Biochemist: This site on a bacterial Toprim domain-containing protein mixes carboxylates and basic side chains with small nonpolar patches. How does an antibody Fv cover it without burying charges that have no partner?

The target is: MDGERIVIVEGITDKRKIKKILAEDIEIICTHGTLGIERMEELILDYNLDERRVYILVDEDDSGYKLRKQLTAELPHAVHIYIDKAFREVAATPEPELARALLNRHFKVKSIYLI

The starting Fv is: VH: EVQLVQSGAEVKKPGASVKVSCKASGYTIIDYNIYWVRQAPGQGLEWIGEIKPADSKTNFNEKFKSRATLTVDTSTSTAYLELSSLRSEDTAVYYCARNRTLSYWGQGTLVTVSS VL: DIQMTQSPSSLSASVGDRVTITCKASQNVRFRVAWFQQKPGKAPKGLIRSASILRSGVPSRFSGSGSGTDFTLTISSLQPEDFATYYCQQWLYYPMTFGQGTKVEIK

Predicted structure:
Amino acid sequence: MDGERIVIVEGITDKRKIKKILAEDIEIICTHGTLGIERMEELILDYNLDERRVYILVDEDDSGYKLRKQLTAELPHAVHIYIDKAFREVAATPEPELARALLNRHFKVKSIYLI
Amino acid sequence: EVQLVQSGAEVKKPGASVKVSCKASGYTIIDYNIYWVRQAPGQGLEWIGEIKPADSKTNFNEKFKSRATLTVDTSTSTAYLELSSLRSEDTAVYYCARNRTLSYWGQGTLVTVSS
Amino acid sequence: DIQMTQSPSSLSASVGDRVTITCKASQNVRFRVAWFQQKPGKAPKGLIRSASILRSGVPSRFSGSGSGTDFTLTISSLQPEDFATYYCQQWLYYPMTFGQGTKVEIK
Repeated sequence: MDGERIVIVEGITDKRKIKKILAEDIEIICTHGTLGIERMEELILDYNLDERRVYILVDEDDSGYKLRKQLTAELPHAVHIYIDKAFREVAATPEPELARALLNRHFKVKSIYLI
Repeated sequence: EVQLVQSGAEVKKPGASVKVSCKASGYTIIDYNIYWVRQAPGQGLEWIGEIKPADSKTNFNEKFKSRATLTVDTSTSTAYLELSSLRSEDTAVYYCARNRTLSYWGQGTLVTVSS
Repeated sequence: DIQMTQSPSSLSASVGDRVTITCKASQNVRFRVAWFQQKPGKAPKGLIRSASILRSGVPSRFSGSGSGTDFTLTISSLQPEDFATYYCQQWLYYPMTFGQGTKVEIK
């Protein structure tokens, strides 16, 4: 269905962590790092990203910065989710902190992570 | 079924303001961006701006940035365009639409600016 | 701003004719072009997204092609209900911009 929410993360570890925290079924896709232009366009078409509500949740390190910049250029309608820079990586962010970041973007999160 | 229902026609004098509403139904308004487009009589389409309800950020056509305000009331599922300092050239049908490719359109609101 | 230039501005054609409308972007917009149909007094209706993808419920006689800067909307066999004004739109860069429109009249 056009318009369903989707989250873009860097890797499988990030995806697993976010799925553990969410109290709802959200499609999450992994880029596995930065993408060449052809693969970026394939991703956009395959997942219908131009019609969907896209959230970008990537690391706060050099690779995450590059990927966020690339995704922003291709998907300027996307909404950005930031982790605390002190943790650097989504996978290294404590579950309560990551849950708060998701909650601030109106995702449903499991209550055990809010305390 | 997705529907965008706009407020009724308005007649304004130069220098006044107008506020057009766009009530969304059939989906959760916070999940999708709302776009505003206008069409002067007998003319083409002109993009005004975009609001992202999830984080309240906006993007504007520079032509309107100083005079346009976009808001969303999530409790009533209603988006608003306010255009101030109206001039005769602001006479147009104003549309709200959903998604970057403008997949769903409101019925339009005629705003007439005349002395 | 990216200029979208449509050709022709208007045309007359008979039922059954093949109609081609072109849209040229002033900069590379990749596949990020949509096409709309608008009938008098109505809101525009989406026909094509991402240059060539037909939207649900749109007759298969409509097709789109192109990438980069040159885009085409084709109506393979014009029908009476196809008289309207057609617009292209780029949606890659802000501000989003539209072509000036092409009015299609049925003889």

Structural biologist: Every structure and outcome here is a computed prediction, with no experimental measurement behind it. Numbering is sequential along each chain. Binder residues carry HC or LC, for heavy or light chain, and unlabelled residues are the target's.

Biochemist: LC Tyr94, in CDR-L3, rests against Pro76. What does LC Y94L do?

Structural biologist: It is predicted to weaken binding. The mutant cannot be placed reliably, but an aromatic face may cover proline's ring better than a branched leucine does.

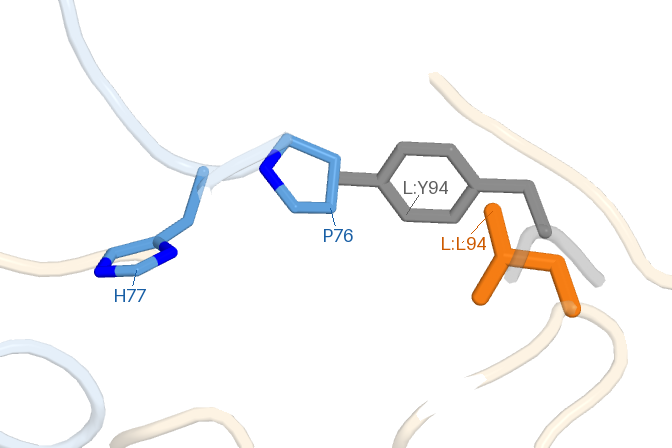
LC Y94L near target Pro76 and His77, with the old side chain gray, the new one orange and target residues blue. In every panel, a dashed line is a polar contact in that particular model; the description keeps to bonds found in a majority of the models.

Biochemist: HC Arg100, in CDR-H3, lies against Pro76 and His77. How about HC R100N?

Structural biologist: It scores below the incumbent, still our starting design. Its binding mode is uncertain; asparagine is perhaps too short to cover that patch.

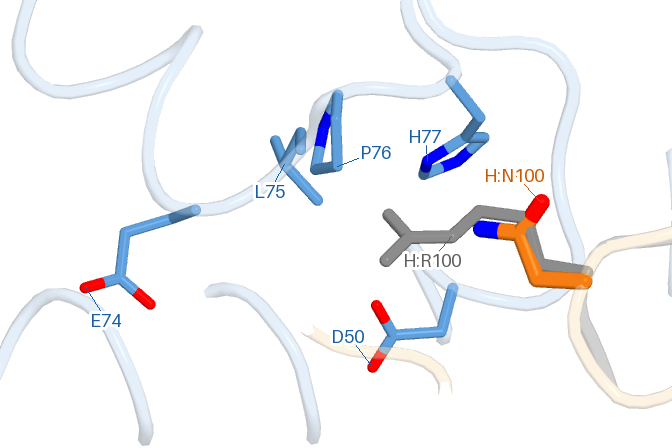
HC R100N, overlaid on the earlier design's pose, with target Asp50, Pro76 and His77.

Biochemist: LC Leu92 only grazes Ala73, Glu74 and Pro76. And LC L92Q?

Structural biologist: The modelled interaction gets much stronger, making this the incumbent. The glutamine has no lasting target contact, yet HC Arg100 gains a salt bridge to Asp50, LC Trp91 hydrogen-bonds to Asp50, and LC Arg30 packs against Glu41. The effect looks indirect: a polar residue at this edge may let neighbouring loops settle.

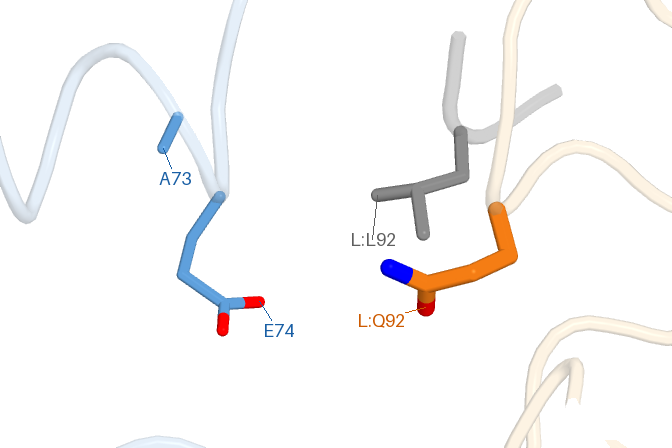
LC L92Q beside target Ala73 and Glu74.

Biochemist: Take HC R100F + LC R55Y + LC M96W. HC Arg100 now pairs with Asp50, bonds to the Glu74 backbone and covers Pro76 and His77. LC Arg55 pairs with Glu51, while LC Met96 has no persistent contact.

Structural biologist: That ranks far worse, with no dependable pose. Losing arginines beside carboxylates could be costly, as could crowding from tryptophan, but the edits cannot be separated.

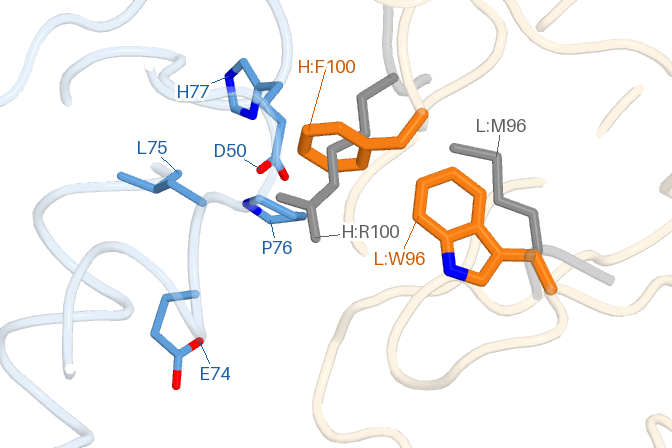
HC R100F and LC M96W with target Asp50, Pro76 and His77.

Biochemist: What about HC N33S + HC Y35D + LC R30Q? HC Asn33 hydrogen-bonds to Arg53, HC Tyr35 brushes His77, and LC Arg30 forms salt bridges with Glu41 and Glu74.

Structural biologist: The set is predicted to be strongly deleterious, and the complex is poorly defined. Glutamine cannot replace those ion pairs, though either HC edit might also contribute.

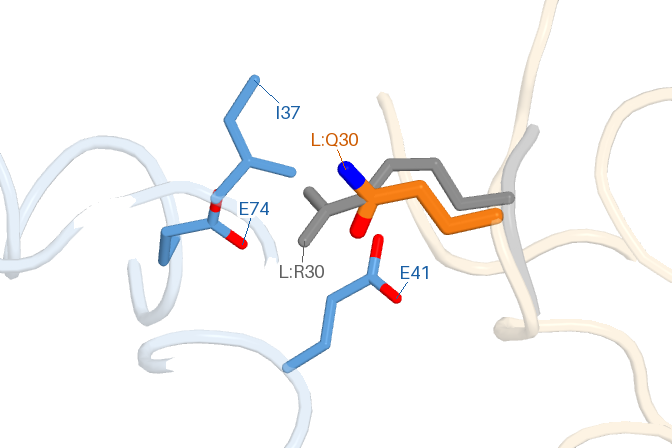
LC R30Q, superimposed on the earlier design's pose, with target Ile37, Glu41 and Glu74.

Biochemist: HC Tyr32 packs and hydrogen-bonds with Glu4. LC Phe31 covers Glu41, Ile44 and Leu45, and framework LC Arg49 bonds to Asn48 and lies against Glu51. How does HC Y32G + LC F31Y + LC R49Q fare?

Structural biologist: It scores far below the incumbent, without a trustworthy placement. Removing a ring, adding a hydroxyl near nonpolar residues and dropping a positive charge are all possible causes.

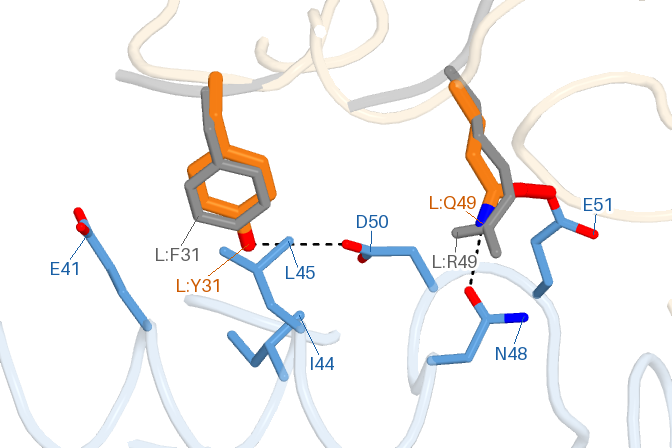
LC F31Y and LC R49Q with target Ile44, Leu45, Asn48 and Glu51.

Biochemist: Consider HC D31Y + HC R100Y + LC R30Q. HC Asp31 touches Arg5 and bonds through its backbone to Arg53; the arginines hold Asp50, Glu41 and Glu74.

Structural biologist: Predicted binding weakens sharply, and no clear pose emerges. Each edit removes a charge facing an opposite one, which may add up to poor complementarity.

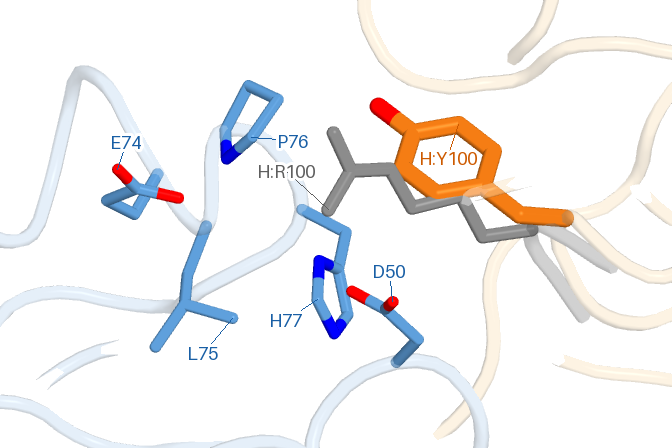
HC R100Y, laid over the earlier design's pose, with target Asp50, Pro76 and His77.

Biochemist: And HC Y35R + HC Y104F + LC W91F? The HC tyrosines skim His77 and Met1 respectively, while LC Trp91 packs and hydrogen-bonds with Asp50.

Structural biologist: The mutant ranks much worse, its orientation unresolved. Phenylalanine lacks the indole's hydrogen-bond donor, and arginine may fit badly at HC 35, but neither explanation is isolated.

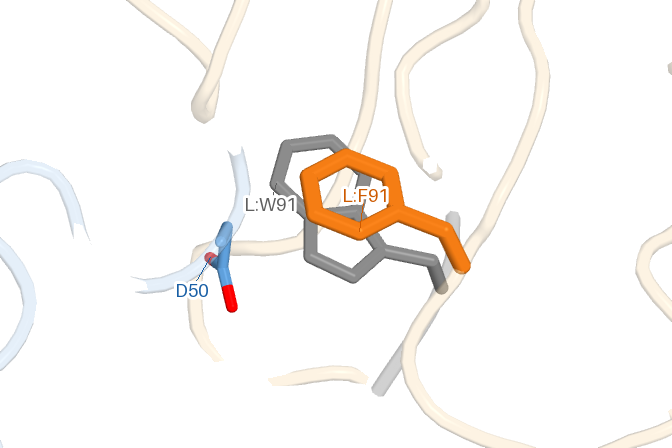
LC W91F beside target Asp50.

Biochemist: What does LC F31Y do alone, where phenylalanine covers Glu41, Ile44 and Leu45?

Structural biologist: It is predicted to weaken binding greatly. Tyrosine keeps Glu41 and Leu45 but loses Ile44, and the LC Trp91 bond to Asp50 disappears. The hydroxyl probably suits this nonpolar patch poorly and shifts the ring. This edit could account for much of the earlier combination's loss.

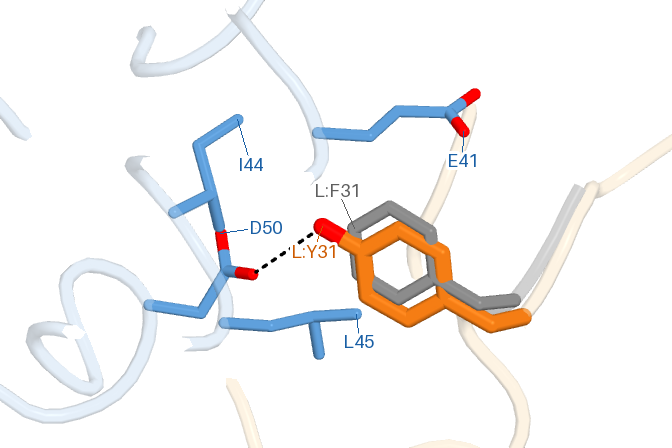
LC F31Y with target Glu41, Ile44, Leu45 and Asp50.

Biochemist: How about HC N33D + HC R100F + LC W91Y? HC Asn33 bonds to Arg53, HC Arg100 spans Asp50, Glu74, Pro76 and His77, and LC Trp91 bonds to Asp50.

Structural biologist: Together they are predicted to be beneficial and become the incumbent. HC Asp33 makes a salt bridge with Arg53. HC Phe100 still covers Asp50, Pro76 and His77, so bulk may matter more than charge there. LC Tyr91 scarcely reaches Asp50, but HC Thr101 now packs against it. Some contacts go, including LC Arg32's salt bridge to Glu74. The new ion pair plausibly helps, though credit belongs to the set.

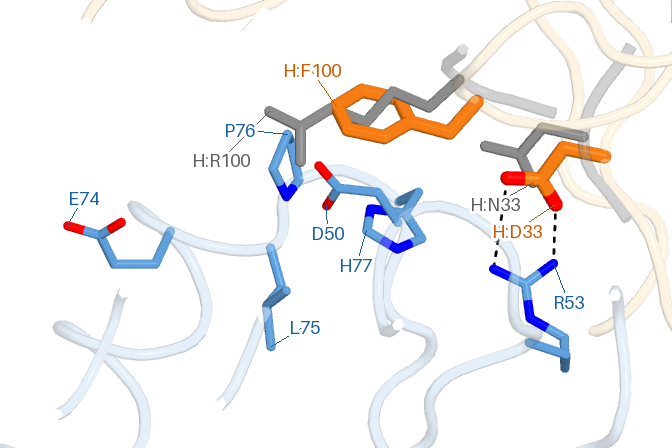
HC R100F and HC N33D with target Asp50, Arg53, Pro76 and His77.

Biochemist: Here HC Asp31 pairs with Arg5, HC Tyr35 grazes His77, and LC Ser50 brushes Leu45 and Asp50. What follows from HC D31N + HC Y35E + LC S50P?

Structural biologist: The modelled interaction gets weaker. HC Asn31 hydrogen-bonds to Glu4 and touches Arg5 without the salt bridge. HC Glu35 finds no stable partner, and LC Pro50 only skims Leu45. LC Arg49 also loses a salt bridge to Glu51. The lost ion pairs may outweigh the new hydrogen bonds.

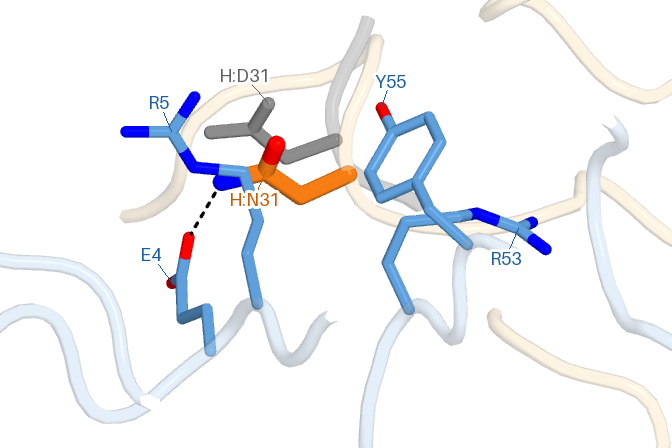
HC D31N with target Glu4, Arg5, Arg53 and Tyr55.

Biochemist: HC Lys57, in CDR-H2, has no sustained target contact. What about HC K57I?

Structural biologist: It is predicted to be neutral, so the incumbent stays. Isoleucine also stays clear of the target, which probably explains the indifference, although HC Asn99 loses its bond to the Glu51 backbone.

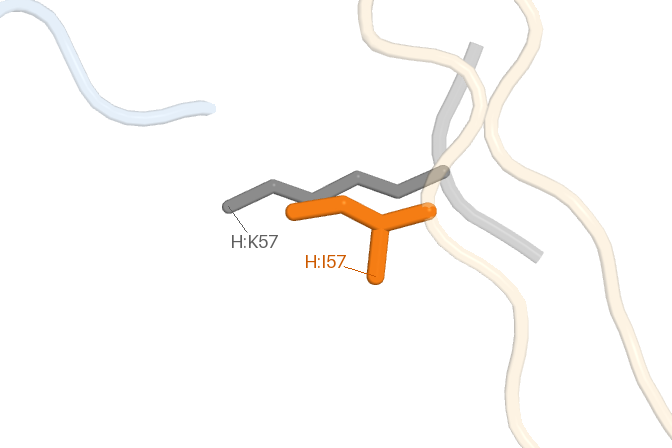
HC K57I, with no target residue near enough to draw.

Biochemist: And HC Y32Q + HC A54E + HC K57I? HC Tyr32 now bonds to the Asp2 and Gly3 backbone, HC Ala54 touches Val79, and HC Lys57 remains free.

Structural biologist: This scores above the incumbent and replaces it. HC Gln32 bonds to the Glu51 backbone, HC Glu54 forms a salt bridge with Arg105, and HC Ile30 gains a backbone bond to Arg53. HC Ile57 remains out of contact and was neutral alone, so the other edits probably supply the gain, in unknown shares.

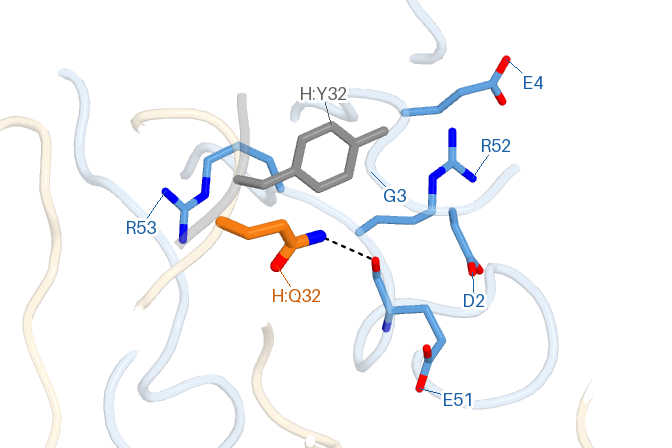
HC Y32Q with target Asp2, Gly3, Glu51 and Arg53.

Biochemist: Take HC D31W + HC T101R + LC R30Y. HC Asp31 now just brushes Arg53, HC Thr101 packs on Asp50 and bonds to Glu51, and LC Arg30 touches Ile37 while pairing with Glu41 and Glu74.

Structural biologist: It ranks far worse. HC Trp31 reaches Arg5 and His106, and HC Arg101 pairs with Asp50 but abandons Glu51. LC Tyr30 hardly meets Glu41, and LC Arg49 loses its Glu51 salt bridge. The added contacts apparently cannot repay those losses, even with LC Arg32 regaining its Glu74 pairing.

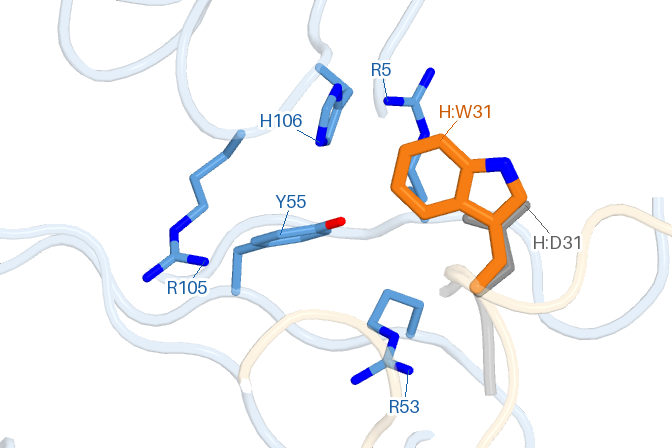
HC D31W with target Arg5, Arg53 and His106.

Biochemist: What of HC F100M + HC S103G + LC R49E? HC Phe100 covers Asp50, Pro76 and His77, HC Ser103 grazes Glu51, and LC Arg49 bonds to Asn48 and pairs with Glu51.

Structural biologist: That combination is predicted to be deleterious. Methionine covers the same residues, and glycine makes no steady contact. LC Glu49 puts a negative charge beside Glu51, making repulsion the likeliest cause, though it is not tested alone.

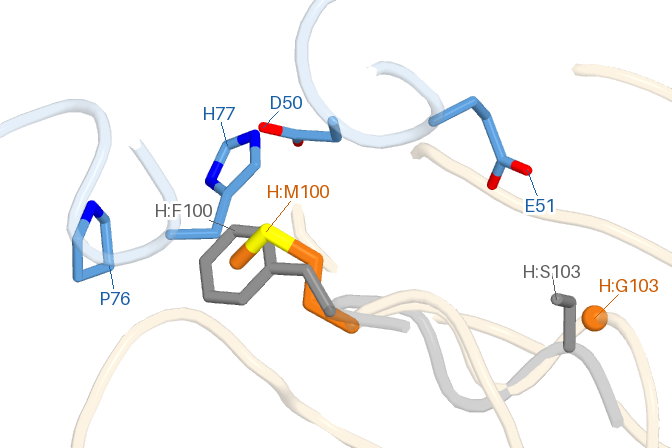
HC F100M and HC S103G with target Asp50, Glu51, Pro76 and His77.

Biochemist: And HC D33W + HC D55N + LC R32K? HC Asp33 pairs with Arg53, HC Asp55 skims Arg105, and LC Arg32 holds Asp50 and the Glu74 backbone.

Structural biologist: The modelled interaction gets much weaker. LC Lys32 preserves those contacts and adds a Glu74 salt bridge, while HC Asn55 drifts out of contact. HC Trp33 leans on His77 instead of pairing with Arg53, and HC Ile30, HC Gln32 and HC Lys52 lose hydrogen bonds. I suspect the tryptophan displaces the HC loops, but that is inference.

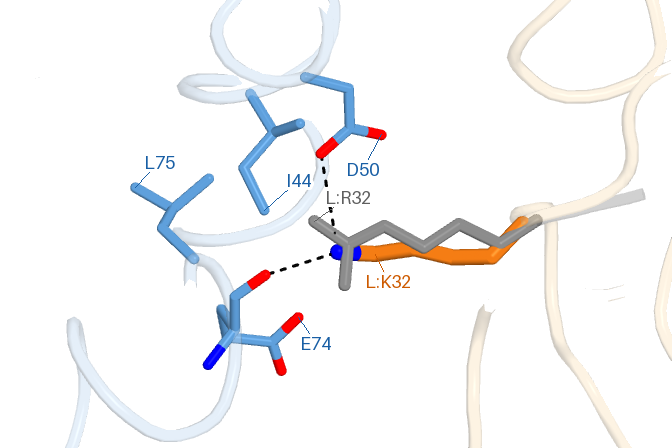
LC R32K with target Ile44, Asp50 and Glu74.

Biochemist: Which design comes out best overall?

Structural biologist: The one carrying HC Y32Q + HC N33D + HC A54E + HC K57I + HC R100F + LC W91Y + LC L92Q. It ranks far better than the start, with a confidently predicted interface.

Its sequence is: VH: EVQLVQSGAEVKKPGASVKVSCKASGYTIIDQDIYWVRQAPGQGLEWIGEIKPEDSITNFNEKFKSRATLTVDTSTSTAYLELSSLRSEDTAVYYCARNFTLSYWGQGTLVTVSS VL: DIQMTQSPSSLSASVGDRVTITCKASQNVRFRVAWFQQKPGKAPKGLIRSASILRSGVPSRFSGSGSGTDFTLTISSLQPEDFATYYCQQYQYYPMTFGQGTKVEIK

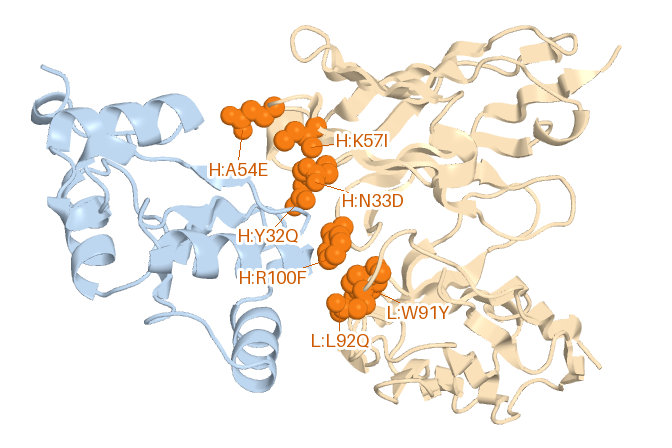
The final complex, with the target pale blue, the binder pale orange and side chains that differ from the start as orange spheres.

Biochemist: So what does this target want from a binder?

Structural biologist: The predictions favor matching charge patch by patch. Arginines at LC 30, 32, 49 and 55 meet Glu41, Glu74, Asp50 and Glu51, while carboxylates at HC 33 and 54 meet Arg53 and Arg105. HC Gln32, HC Asn99 and HC Thr101 add hydrogen bonds around Glu51, and HC Lys52 bonds to the Pro76 backbone.

For packing, they favor phenylalanine at LC 31 over Ile44 and Leu45, tyrosine at LC 94 against Pro76, and a large side chain at HC 100 across Pro76 and His77. At the edge, LC 92 is better as glutamine than leucine.

They argue against a hydroxyl on LC Phe31, leucine at LC 94 and asparagine at HC 100. Less certainly, since these edits come only in combinations, they favor keeping the charge at LC 30 and avoiding an acid facing Glu51 or a bulky ring in place of HC Asp33.